Biochemist: A tryptophan stands out in this site, on a strand beside a helix. The target is a bacterial RelE/ParE family toxin from a type II toxin-antitoxin system: MKIDAGPGKRLQKKLVQIDAAERLEDLRAPPGNHLEKLSGDRAGQYSIRINDQWRICFQWRASDAFEVEITDYH

The starting binder is an antibody Fv: VH: EVQLQESGPGLVQPSQSLSITCTVSGFSLTSYVVHWVRQSPGKGLEWLGVIGDEGGTIYNAAFISRLSISKDNSKSQVFFKMNSLQTNDTAIYFCVRSENILDGLDYWGQGTLVTVSA VL: DVLMTQTPLSLPVSLGDQASISCRSSQTVVLKKLGNFLEWYLQKPGQSPKLLIYKGSNRESGVPDRFSGSGSGTDFTLKISRVEAADLGVYYCFQQLHFPQTFGGGTKLEIK

The predicted pose of the binder on its target:
């Protein structure tokens, strides 16, 4: 696995997208987000991809994201 | 008790590589992330990068060409390596914990002074 | 990179005074719903920085309530009511929204 050297700008852009979303479904665009409902240890969370290594995980209630974290799990 | 302790070489000659080991205790590297920060008279505090639970890294772009962060979870150690040091890399280097990348830097090591001098 | 500008550079006070330290960012570090990504740290002489305030206004555990953080957008303030000798050192603001994450240049709080 190669170390991803530069996810920072994409990461900030994705946080802005999560912040601006009014519904969870808004986060299906752009398709590269790969919006996913998580299971197992992260049941109750959703994720969008930053790149092949990094994701943003969060809970979604009403119109807001909560417990936002940047993680490298897969 | 949460602790982080850096161990580095002290003195490095220009163009050489810097290796620092951060030994942690009181928490698991599988549950917390470790940042690297340095402090110098010329640039103050600078964030250098972070290593995540699974070993992924995010680097400050200014350092990406010469910086590598890795870890050994079973030894509770994080490794910092920076190549091609110059005199303006003289600084105190810290390893620093946070729960997640966007969380507060809640525990800092004491720091290790690295001097780059011919 | 987001520039964090602190003023003043040096702040001489008498014990018991209120101190006010400003931090201004070159881009917003606050998101409407996700909140504030601004922190304050104190570095006492000879020590490592210590987290005081996170998310703009929340005090870290063990931090006295005479420390308060406020502000939004690009303008932030740390206030210290009734300065004590233990409060001396250099205060740094720090933003985490933009990468690289960046510190302010510091404000030295000192007794005149």
């Amino acid at each position: 696995m190669k170390i991803d050297a530069g996810p920072g700008k994409r990461l900030q852009k994705k946080l802005v997208q999560i912040d601006a979303a009014e519904r969870l479904e808004d986060l299906r665009a752009p398709p590269g987000n790969h919006l996913e409902k998580l299971s197992g240890d992260r049941a109750g969370q959703y994720s969008i991809r930053i790149n092949d290594q990094w994701r943003i995980c969060f809970q979604w209630r009403a119109s807001d994201a909560f417990e936002v974290e940047i993680t490298d799990y897969h | 008790e949460v602790q982080l302790q850096e161990s580095g070489p002290g003195l490095v000659q220009p163009s050489q590589s810097l290796s620092i080991t951060c030994t942690v205790s009181g928490f698991s590297l599988t549950s917390y992330v470790v940042h690297w920060v340095r402090q110098s008279p010329g640039k103050g505090l600078e964030w250098l990068g972070v290593i995540g639970d699974e070993g992924g890294t995010i680097y400050n772009a200014a350092f990406i060409s010469r910086l590598s962060i890795s870890k050994d979870n079973s030894k509770s150690q994080v490794f910092f390596k920076m190549n091609s040091l110059q005199t303006n890399d003289t600084a105190i280097y810290f390893c620093v914990r946070s729960e997640n990348i966007l969380d507060g830097l809640d525990y800092w090591g004491q720091g290790t002074l690295v001097t780059v001098s011919a | 990179d987001v520039l964090m500008t602190q003023t003043p550079l040096s702040l001489p006070v008498s014990l018991g005074d209120q101190a006010s330290i400003s931090c201004r960012s070159s881009q917003t570090v606050v998101l409407k719903k996700l909140g504030n990504f601004l922190e304050w740290y104190l570095q006492k002489p000879g020590q490592s920085p210590k987290l005081l305030i996170y998310k703009g206004s929340n005090r870290e555990s063990g931090v006295p309530d005479r420390f308060s953080g406020s502000g939004s957008g690009t303008d932030f303030t740390l206030k210290i009511s009734r300065v004590e000798a233990a409060d001396l050192g250099v205060y740094y603001c720090f933003q985490q929204l933009h990468f690289p994450q960046t510190f302010g240049g510091g404000t030295k709080l000192e007794i005149k």

Structural biologist: Every structure and binding effect here comes from prediction, with no laboratory measurement behind it. Numbering runs sequentially along each chain. Residues marked heavy or light are the antibody's; all others are the target's. Each mutant is compared with the best design so far, the reference.

Biochemist: Heavy Glu54 touches Asp72 and hydrogen-bonds to it through its backbone, while light Leu97 rests on Gln12. With heavy Glu54→Asp and light Leu97→Trp, is predicted binding stronger or weaker?

Structural biologist: Much weaker. No reliable bound arrangement emerges, so there are no contacts to explain the loss.

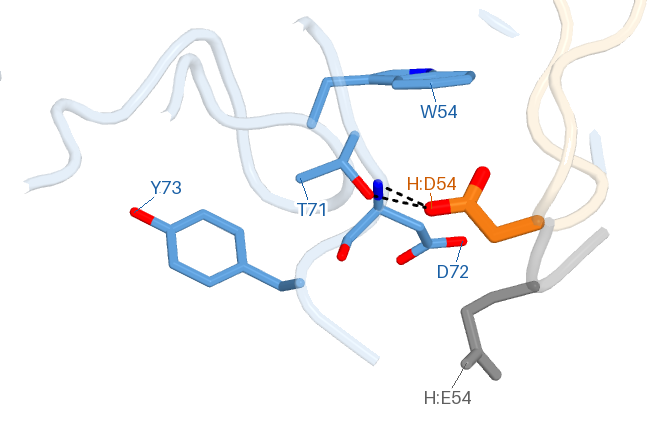
Heavy Glu54→Asp near target Thr71, Asp72 and Tyr73, with the old side chain gray, the new one orange and target residues blue. Each close-up shows one of several predicted models, with close polar atoms joined by dashes; the discussion ignores those that don't recur across predictions.

Biochemist: Light Leu31 and light Leu34 both lie against Leu15 and Asp19 on the helix, the latter also reaching Ile18. Do light Leu31→Met and light Leu34→Met reduce predicted affinity?

Structural biologist: Yes, it seems to decrease. Light Met31 adds Val16 and light Met34 adds Val68, but light Leu97 loses Gln12. Perhaps the extra reach doesn't repay the cost of ordering flexible methionines.

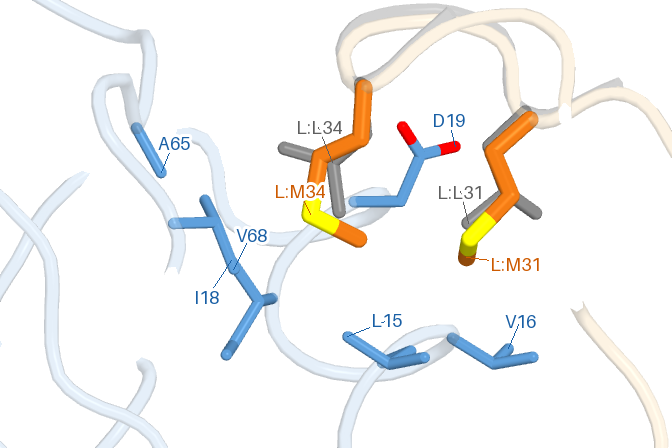
Light Leu31→Met and light Leu34→Met with target Leu15, Val16, Asp19 and Val68.

Biochemist: Heavy Gly56 bonds to Asp72 through its backbone, heavy Leu102 touches Leu15 and Ile70, and light Leu31 meets Leu15 and Asp19. What's the computed outcome of heavy Gly56→Ile, heavy Leu102→Ile and light Leu31→Pro?

Structural biologist: A reduction in binding. Heavy Ile56 finds Pro7, Trp54 and Ile70, but the antibody shifts and heavy 54 through 56 lose their backbone bonds to Asp72. Heavy Ile102 only grazes Leu15, and light Pro31 keeps just Asp19. Those losses probably outweigh the new packing.

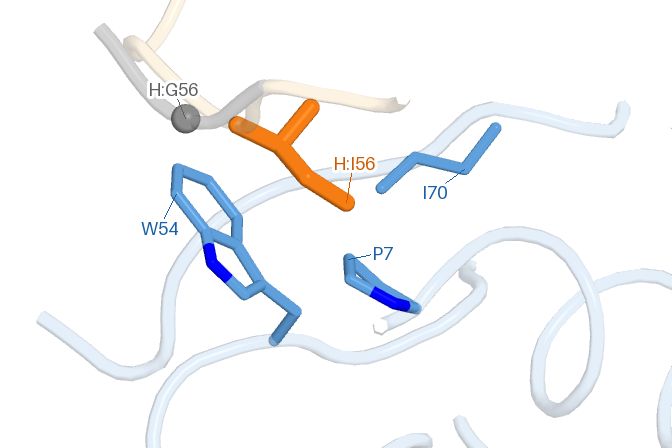
Heavy Gly56→Ile with target Pro7, Trp54 and Ile70, the earlier binder overlaid on the new pose.

Biochemist: Light Lys33 contacts Asp19, forms a salt bridge with Asp64 and bonds to the backbones of Ala21 and Ser63. Is light Lys33→His, with heavy Glu54→Ala at the Asp72 contact, likely to gain or lose affinity?

Structural biologist: It's predicted to gain, and becomes the reference. Light His33 keeps Asp19, and both touches and hydrogen-bonds to Asp64. Heavy Ala54 preserves the Asp72 contacts while removing a negative charge beside that acid. This may ease repulsion, though either replacement could be responsible.

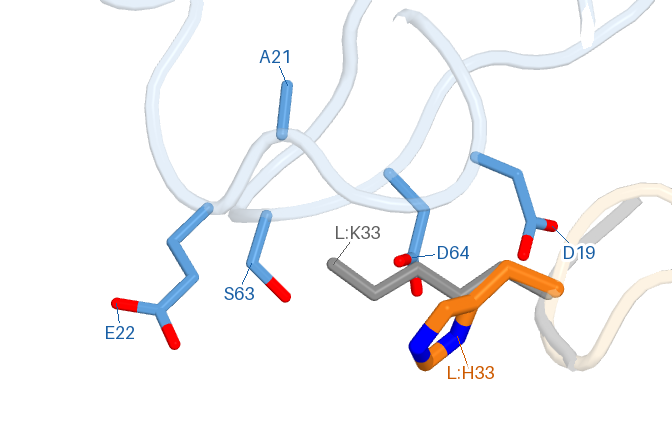
Light Lys33→His among target Asp19, Ala21, Ser63 and Asp64.

Biochemist: Heavy Ala54 now sits on Asp72, and light Leu31 still covers Leu15 and Asp19. What do heavy Ala54→Tyr and light Leu31→Lys do to modelled affinity?

Structural biologist: They lower it sharply, leaving no dependable picture of the complex. A bulky ring by Asp72 or a charge against Leu15 could be at fault, but that's conjecture.

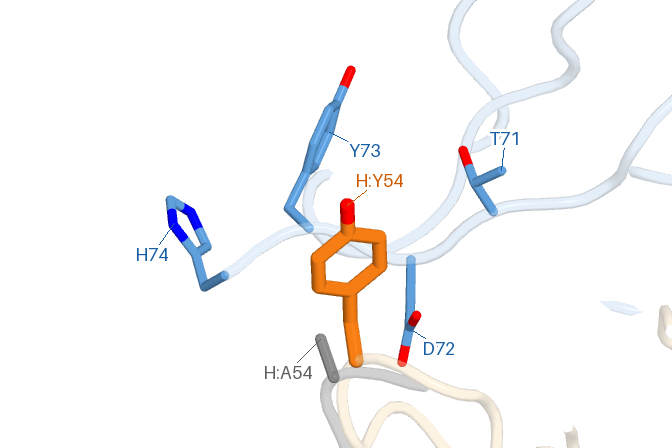
Heavy Ala54→Tyr, overlaid on the earlier pose, near target Asp72, Tyr73 and His74.

Biochemist: Heavy Gly56 offers its backbone to Asp72, and light Leu97 touches Gln12. In what direction, if any, would heavy Gly56→Asp and light Leu97→Lys move predicted binding?

Structural biologist: Steeply downward. The antibody can't be placed with confidence. Since the isoleucine mutant also lost ground, this loop may need glycine's small size or flexibility, though neither mutant isolates that position.

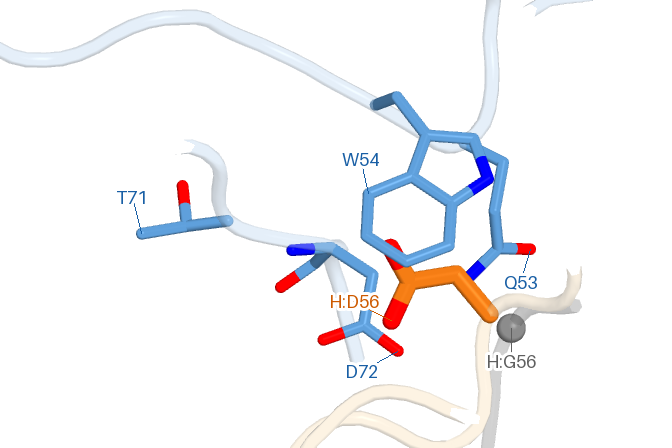
Heavy Gly56→Asp, overlaid on the earlier pose, near target Trp54 and Asp72.

Biochemist: Heavy Asp53 makes a backbone bond to Asp72. Heavy Asn100 touches Glu69 and Ile70, bonding to the latter's backbone. What's the expected binding outcome of heavy Asp53→Tyr and heavy Asn100→Asp?

Structural biologist: An improvement, and both carry forward. Heavy Tyr53 keeps the bond and adds packing against Thr71. Heavy Asp100 still holds Ile70, although the Glu69 contact lapses and heavy Leu102 leaves Leu15. Trading an acid near Asp72 for a ring plausibly helps, but the credit can't be divided.

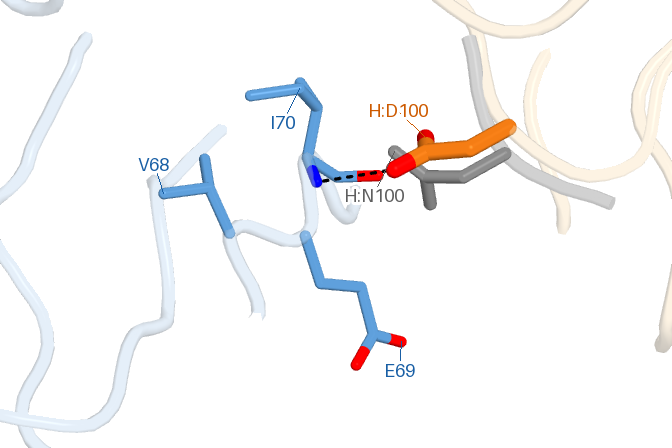
Heavy Asn100→Asp beside target Val68, Glu69 and Ile70.

Biochemist: Heavy Ala54 contacts Asp72, and light His98 leans on Gln12. For heavy Ala54→Ser with light His98→Phe, which word fits modelled binding, stronger or weaker?

Structural biologist: Weaker, by a wide margin. The antibody docks differently, with heavy Ser54 bonding to Asp4 and light Phe98 against Val16. A purely hydrophobic ring may suit Gln12 poorly, but the rearrangement obscures the cause.

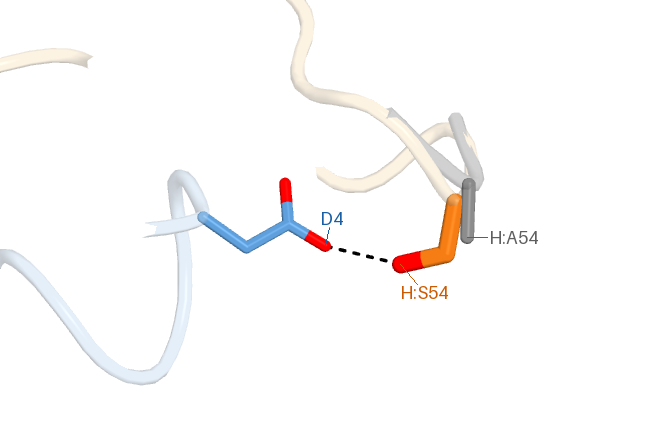
Heavy Ala54→Ser with target Asp4, the earlier binder overlaid on the new pose.

Biochemist: Light Leu34 nestles among Leu15, Ile18, Asp19 and Ala65, and light Leu97 meets Gln12. Do light Leu34→Ile and light Leu97→Val reduce computed affinity?

Structural biologist: Yes, it appears to fall. Light Ile34 exchanges Ala65 for Val68 and loses the backbone bond to Asp19, while light Val97 merely brushes Gln12 and Leu15. Side chains that branch next to the backbone may fit here less well than leucine.

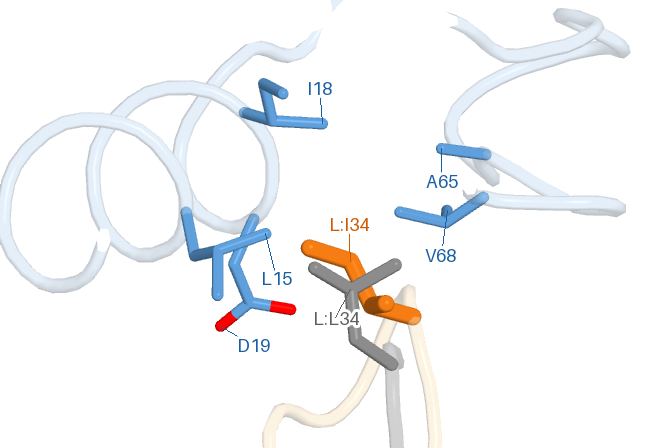
Light Leu34→Ile among target Leu15, Ile18, Asp19, Ala65 and Val68.

Biochemist: Take heavy Ala54→Tyr at Asp72 again, now with light Leu31→Asn at the Leu15 and Asp19 contact. Is a gain or a loss of affinity likelier?

Structural biologist: A large loss is predicted, with no trustworthy docking. Both mutants with heavy Tyr54 also give up light Leu31, so the two explanations remain entangled.

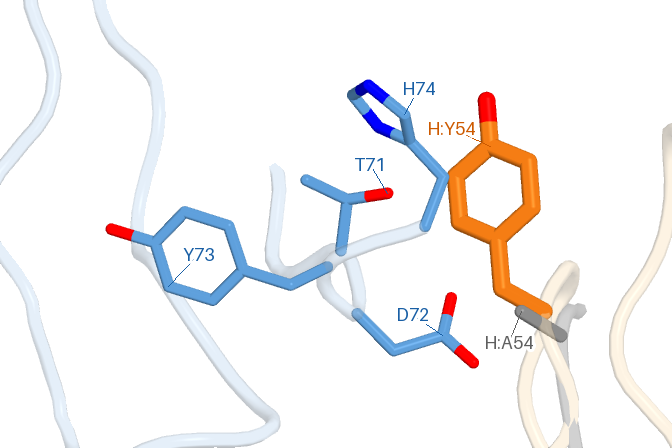
Heavy Ala54→Tyr near target Thr71, Asp72, Tyr73 and His74.

Biochemist: Heavy Ala54 and heavy Gly55 both bond to Asp72 by their backbones, while heavy Glu99 has no consistent target contact. What do heavy Ala54→Ser, heavy Gly55→Leu and heavy Glu99→Asn do to predicted affinity?

Structural biologist: They raise it, giving a new reference. Both bonds persist, heavy Ser54 additionally touches Tyr73, and heavy Asn99 still has no regular partner. Shedding a negative charge might help at a distance against this acidic site. Serine is evidently acceptable in this setting, which casts some suspicion on light Phe98 earlier.

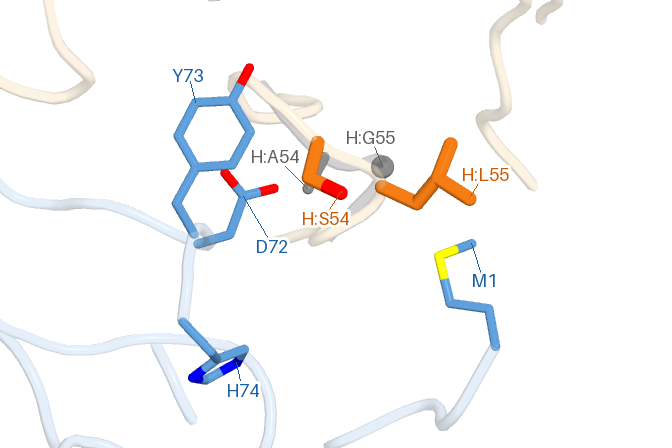
Heavy Ala54→Ser and heavy Gly55→Leu near target Met1, Asp72 and Tyr73.

Biochemist: Heavy Ile101 lies against Trp54 and Ile70, and light His98 against Gln12. Which way, if any, would heavy Ile101→Arg and light His98→Thr move computed binding?

Structural biologist: Far downward. Light Thr98 hydrogen-bonds to Gln12, and heavy Arg101 forms salt bridges with Glu67 and Glu69, but abandons Trp54 and Ile70. Heavy Asp100 ends up near the like-charged Glu69 and bonds to Ile70 by backbone instead of side chain. Salt bridges apparently can't make up for that hydrophobic packing.

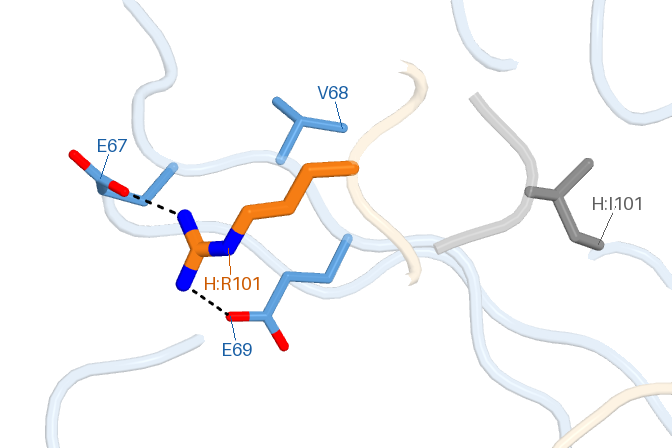
Heavy Ile101→Arg with target Glu67 and Glu69, the earlier binder overlaid on the new pose.

Biochemist: Heavy Tyr53 now touches Thr71 and Tyr73 and bonds to Asp72, while heavy Ile58 covers Pro7 and Trp54. What's the modelled binding outcome of heavy Tyr53→Asn and heavy Ile58→Tyr?

Structural biologist: A large reduction. Heavy Tyr58 adds Ile3 and nearby antibody residues reach Lys2, but heavy Asn53 scarcely meets Asp72. Backbone bonds from heavy Thr30 to Tyr73 and heavy Thr57 to Trp54 vanish. Peripheral contacts seem a poor trade for central ones.

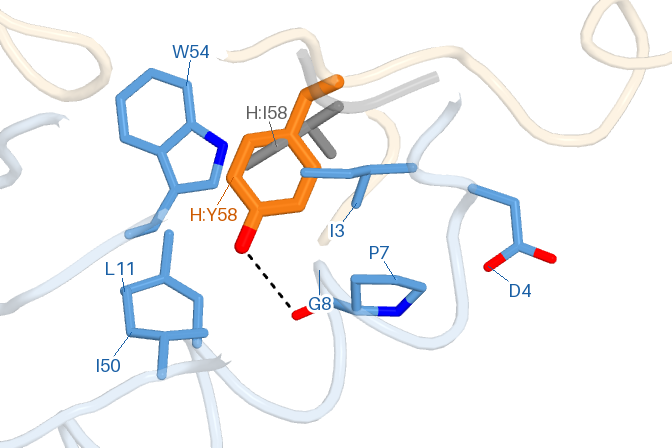
Heavy Ile58→Tyr among target Ile3, Pro7 and Trp54.

Biochemist: Heavy Leu55 has its backbone bond to Asp72, and light Leu34 touches Leu15, Ile18 and Asp19. With heavy Leu55→Met and light Leu34→Gly, is expected binding stronger or weaker?

Structural biologist: Much weaker. The antibody sits in another orientation, heavy Met55 skimming Asp4 and light Gly34 making no lasting contact. Removing the light-chain leucine probably costs an anchor on the helix, though the methionine may contribute.

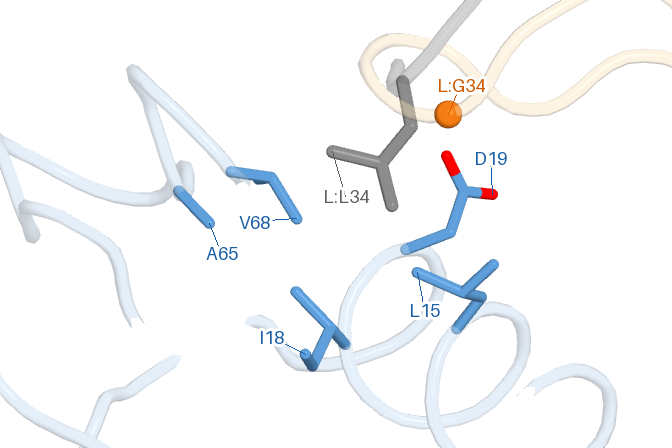
Light Leu34→Gly with target Leu15, Ile18 and Asp19.

Biochemist: Heavy Asp100 touches Glu69 and Ile70 and bonds to the Ile70 backbone. Does heavy Asp100→Ile, with light Leu34→Trp at that same helix patch, reduce predicted affinity?

Structural biologist: Yes, it seems to drop greatly. Heavy Ile100 only just reaches Val68, and heavy Ile101 loses Ile70. Light Trp34 touches Leu15, Ile18 and Val68 but releases Asp19. Isoleucine's side chain cannot hydrogen-bond, and tryptophan may be too large.

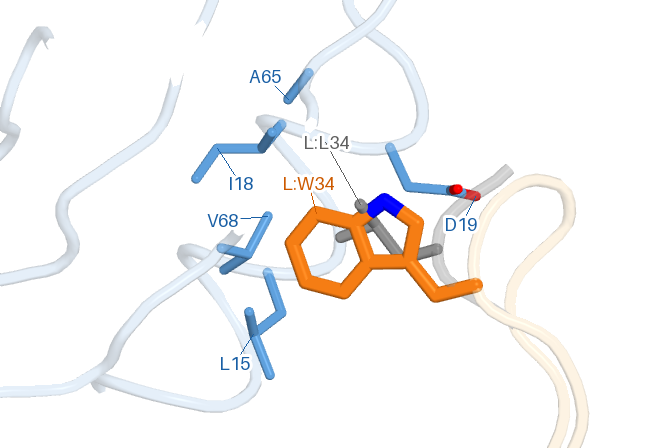
Light Leu34→Trp among target Leu15, Ile18, Asp19 and Val68.

Biochemist: Heavy Gly52 lightly contacts Trp54 and Asp72, and heavy Tyr53 spans Thr71 to Tyr73. Are heavy Gly52→Ser and heavy Tyr53→Asp likely to bring a gain or a loss of affinity?

Structural biologist: A severe loss, by prediction. The antibody slides: heavy Ser52 has no stable partner, heavy Asp53 grazes Trp54, and heavy Ser54 leaves Asp72 for Trp54. Losing the ring and restoring an acid near Asp72 could explain it, as could crowding at heavy 52.

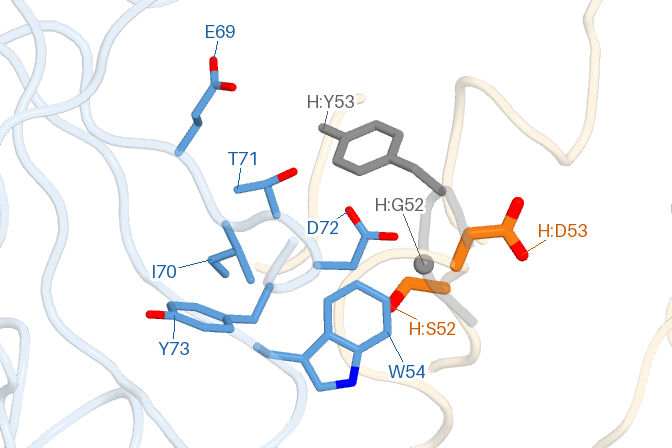
Heavy Gly52→Ser and heavy Tyr53→Asp near target Trp54, Thr71, Asp72 and Tyr73.

Biochemist: Heavy Ile101 rests on Trp54 and Ile70, light His33 holds Asp19 and Asp64, and light His98 touches Gln12. What do heavy Ile101→Met, light His33→Ser and light His98→Thr do to computed affinity?

Structural biologist: They lower it. Heavy Met101 keeps both partners, light Ser33 bonds its side chain to Asp19 instead of Asp64, and light Thr98 bonds to Gln12. The contacts don't clearly explain the decline, though retained hydrophobic packing may be why it's milder than with arginine.

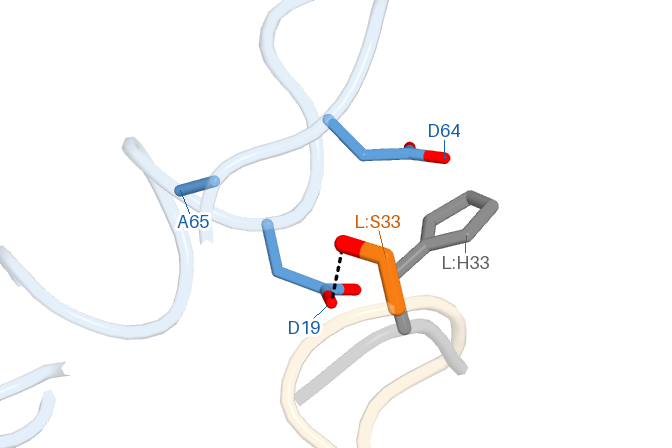
Light His33→Ser beside target Asp19, Asp64 and Ala65.

Biochemist: Heavy Thr57 bonds to Trp54 through its backbone, and light Phe99 lies over Gly8 and Leu11. In what direction would heavy Thr57→Ile and light Phe99→Ser move modelled binding?

Structural biologist: Strongly downward. Heavy Ile57 loses the bond and hardly reaches Pro7 or Trp54. Light Ser99 keeps Gly8 and gains Lys9 but gives up Leu11, and light His98 leaves Gln12. Both chains probably lose useful footing.

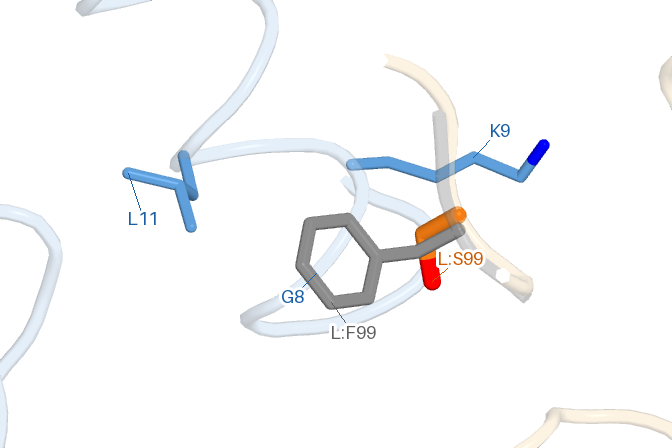
Light Phe99→Ser near target Gly8, Lys9 and Leu11.

Biochemist: Which design comes out best overall?

Structural biologist: The one carrying heavy Asp53→Tyr, heavy Glu54→Ser by way of alanine, heavy Gly55→Leu, heavy Glu99→Asn, heavy Asn100→Asp and light Lys33→His. Its interface is confidently modelled, and its predicted binding is far better than at the start: VH: EVQLQESGPGLVQPSQSLSITCTVSGFSLTSYVVHWVRQSPGKGLEWLGVIGYSLGTIYNAAFISRLSISKDNSKSQVFFKMNSLQTNDTAIYFCVRSNDILDGLDYWGQGTLVTVSA VL: DVLMTQTPLSLPVSLGDQASISCRSSQTVVLKHLGNFLEWYLQKPGQSPKLLIYKGSNRESGVPDRFSGSGSGTDFTLKISRVEAADLGVYYCFQQLHFPQTFGGGTKLEIK

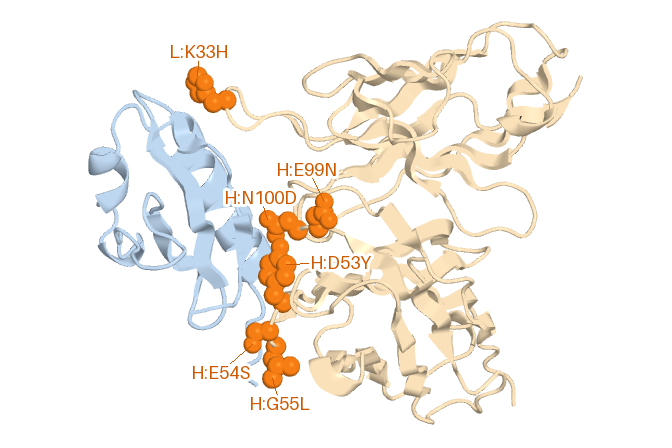
The whole final complex, target pale blue and binder pale orange, with side chains that differ from the start as orange spheres.

Biochemist: So what does this target want from a binder?

Structural biologist: Replacements always come in groups here, so individual preferences are inferences. The predictions favor a loop at heavy 53 through 56 that holds Asp72 with backbone hydrogen bonds: tyrosine at heavy 53, a small neutral residue at heavy 54, and glycines retained at heavy 52 and 56, with leucine accepted at heavy 55. Around Trp54 and Ile70, they favor heavy Thr57, hydrophobic side chains at heavy 58, 101 and 102, and a short polar one at heavy 100 that reaches the Ile70 backbone.

Along the helix, they favor leucines at light 31, 34 and 97, phenylalanine at light 99 over Leu11, histidine at light 98 against Gln12, and histidine at light 33 between Asp19 and Asp64. They count against acids in the loop facing Asp72, bulk at heavy 54 or 56, charge at heavy 101, and reshaping those light-chain leucines, even when new contacts appear in exchange.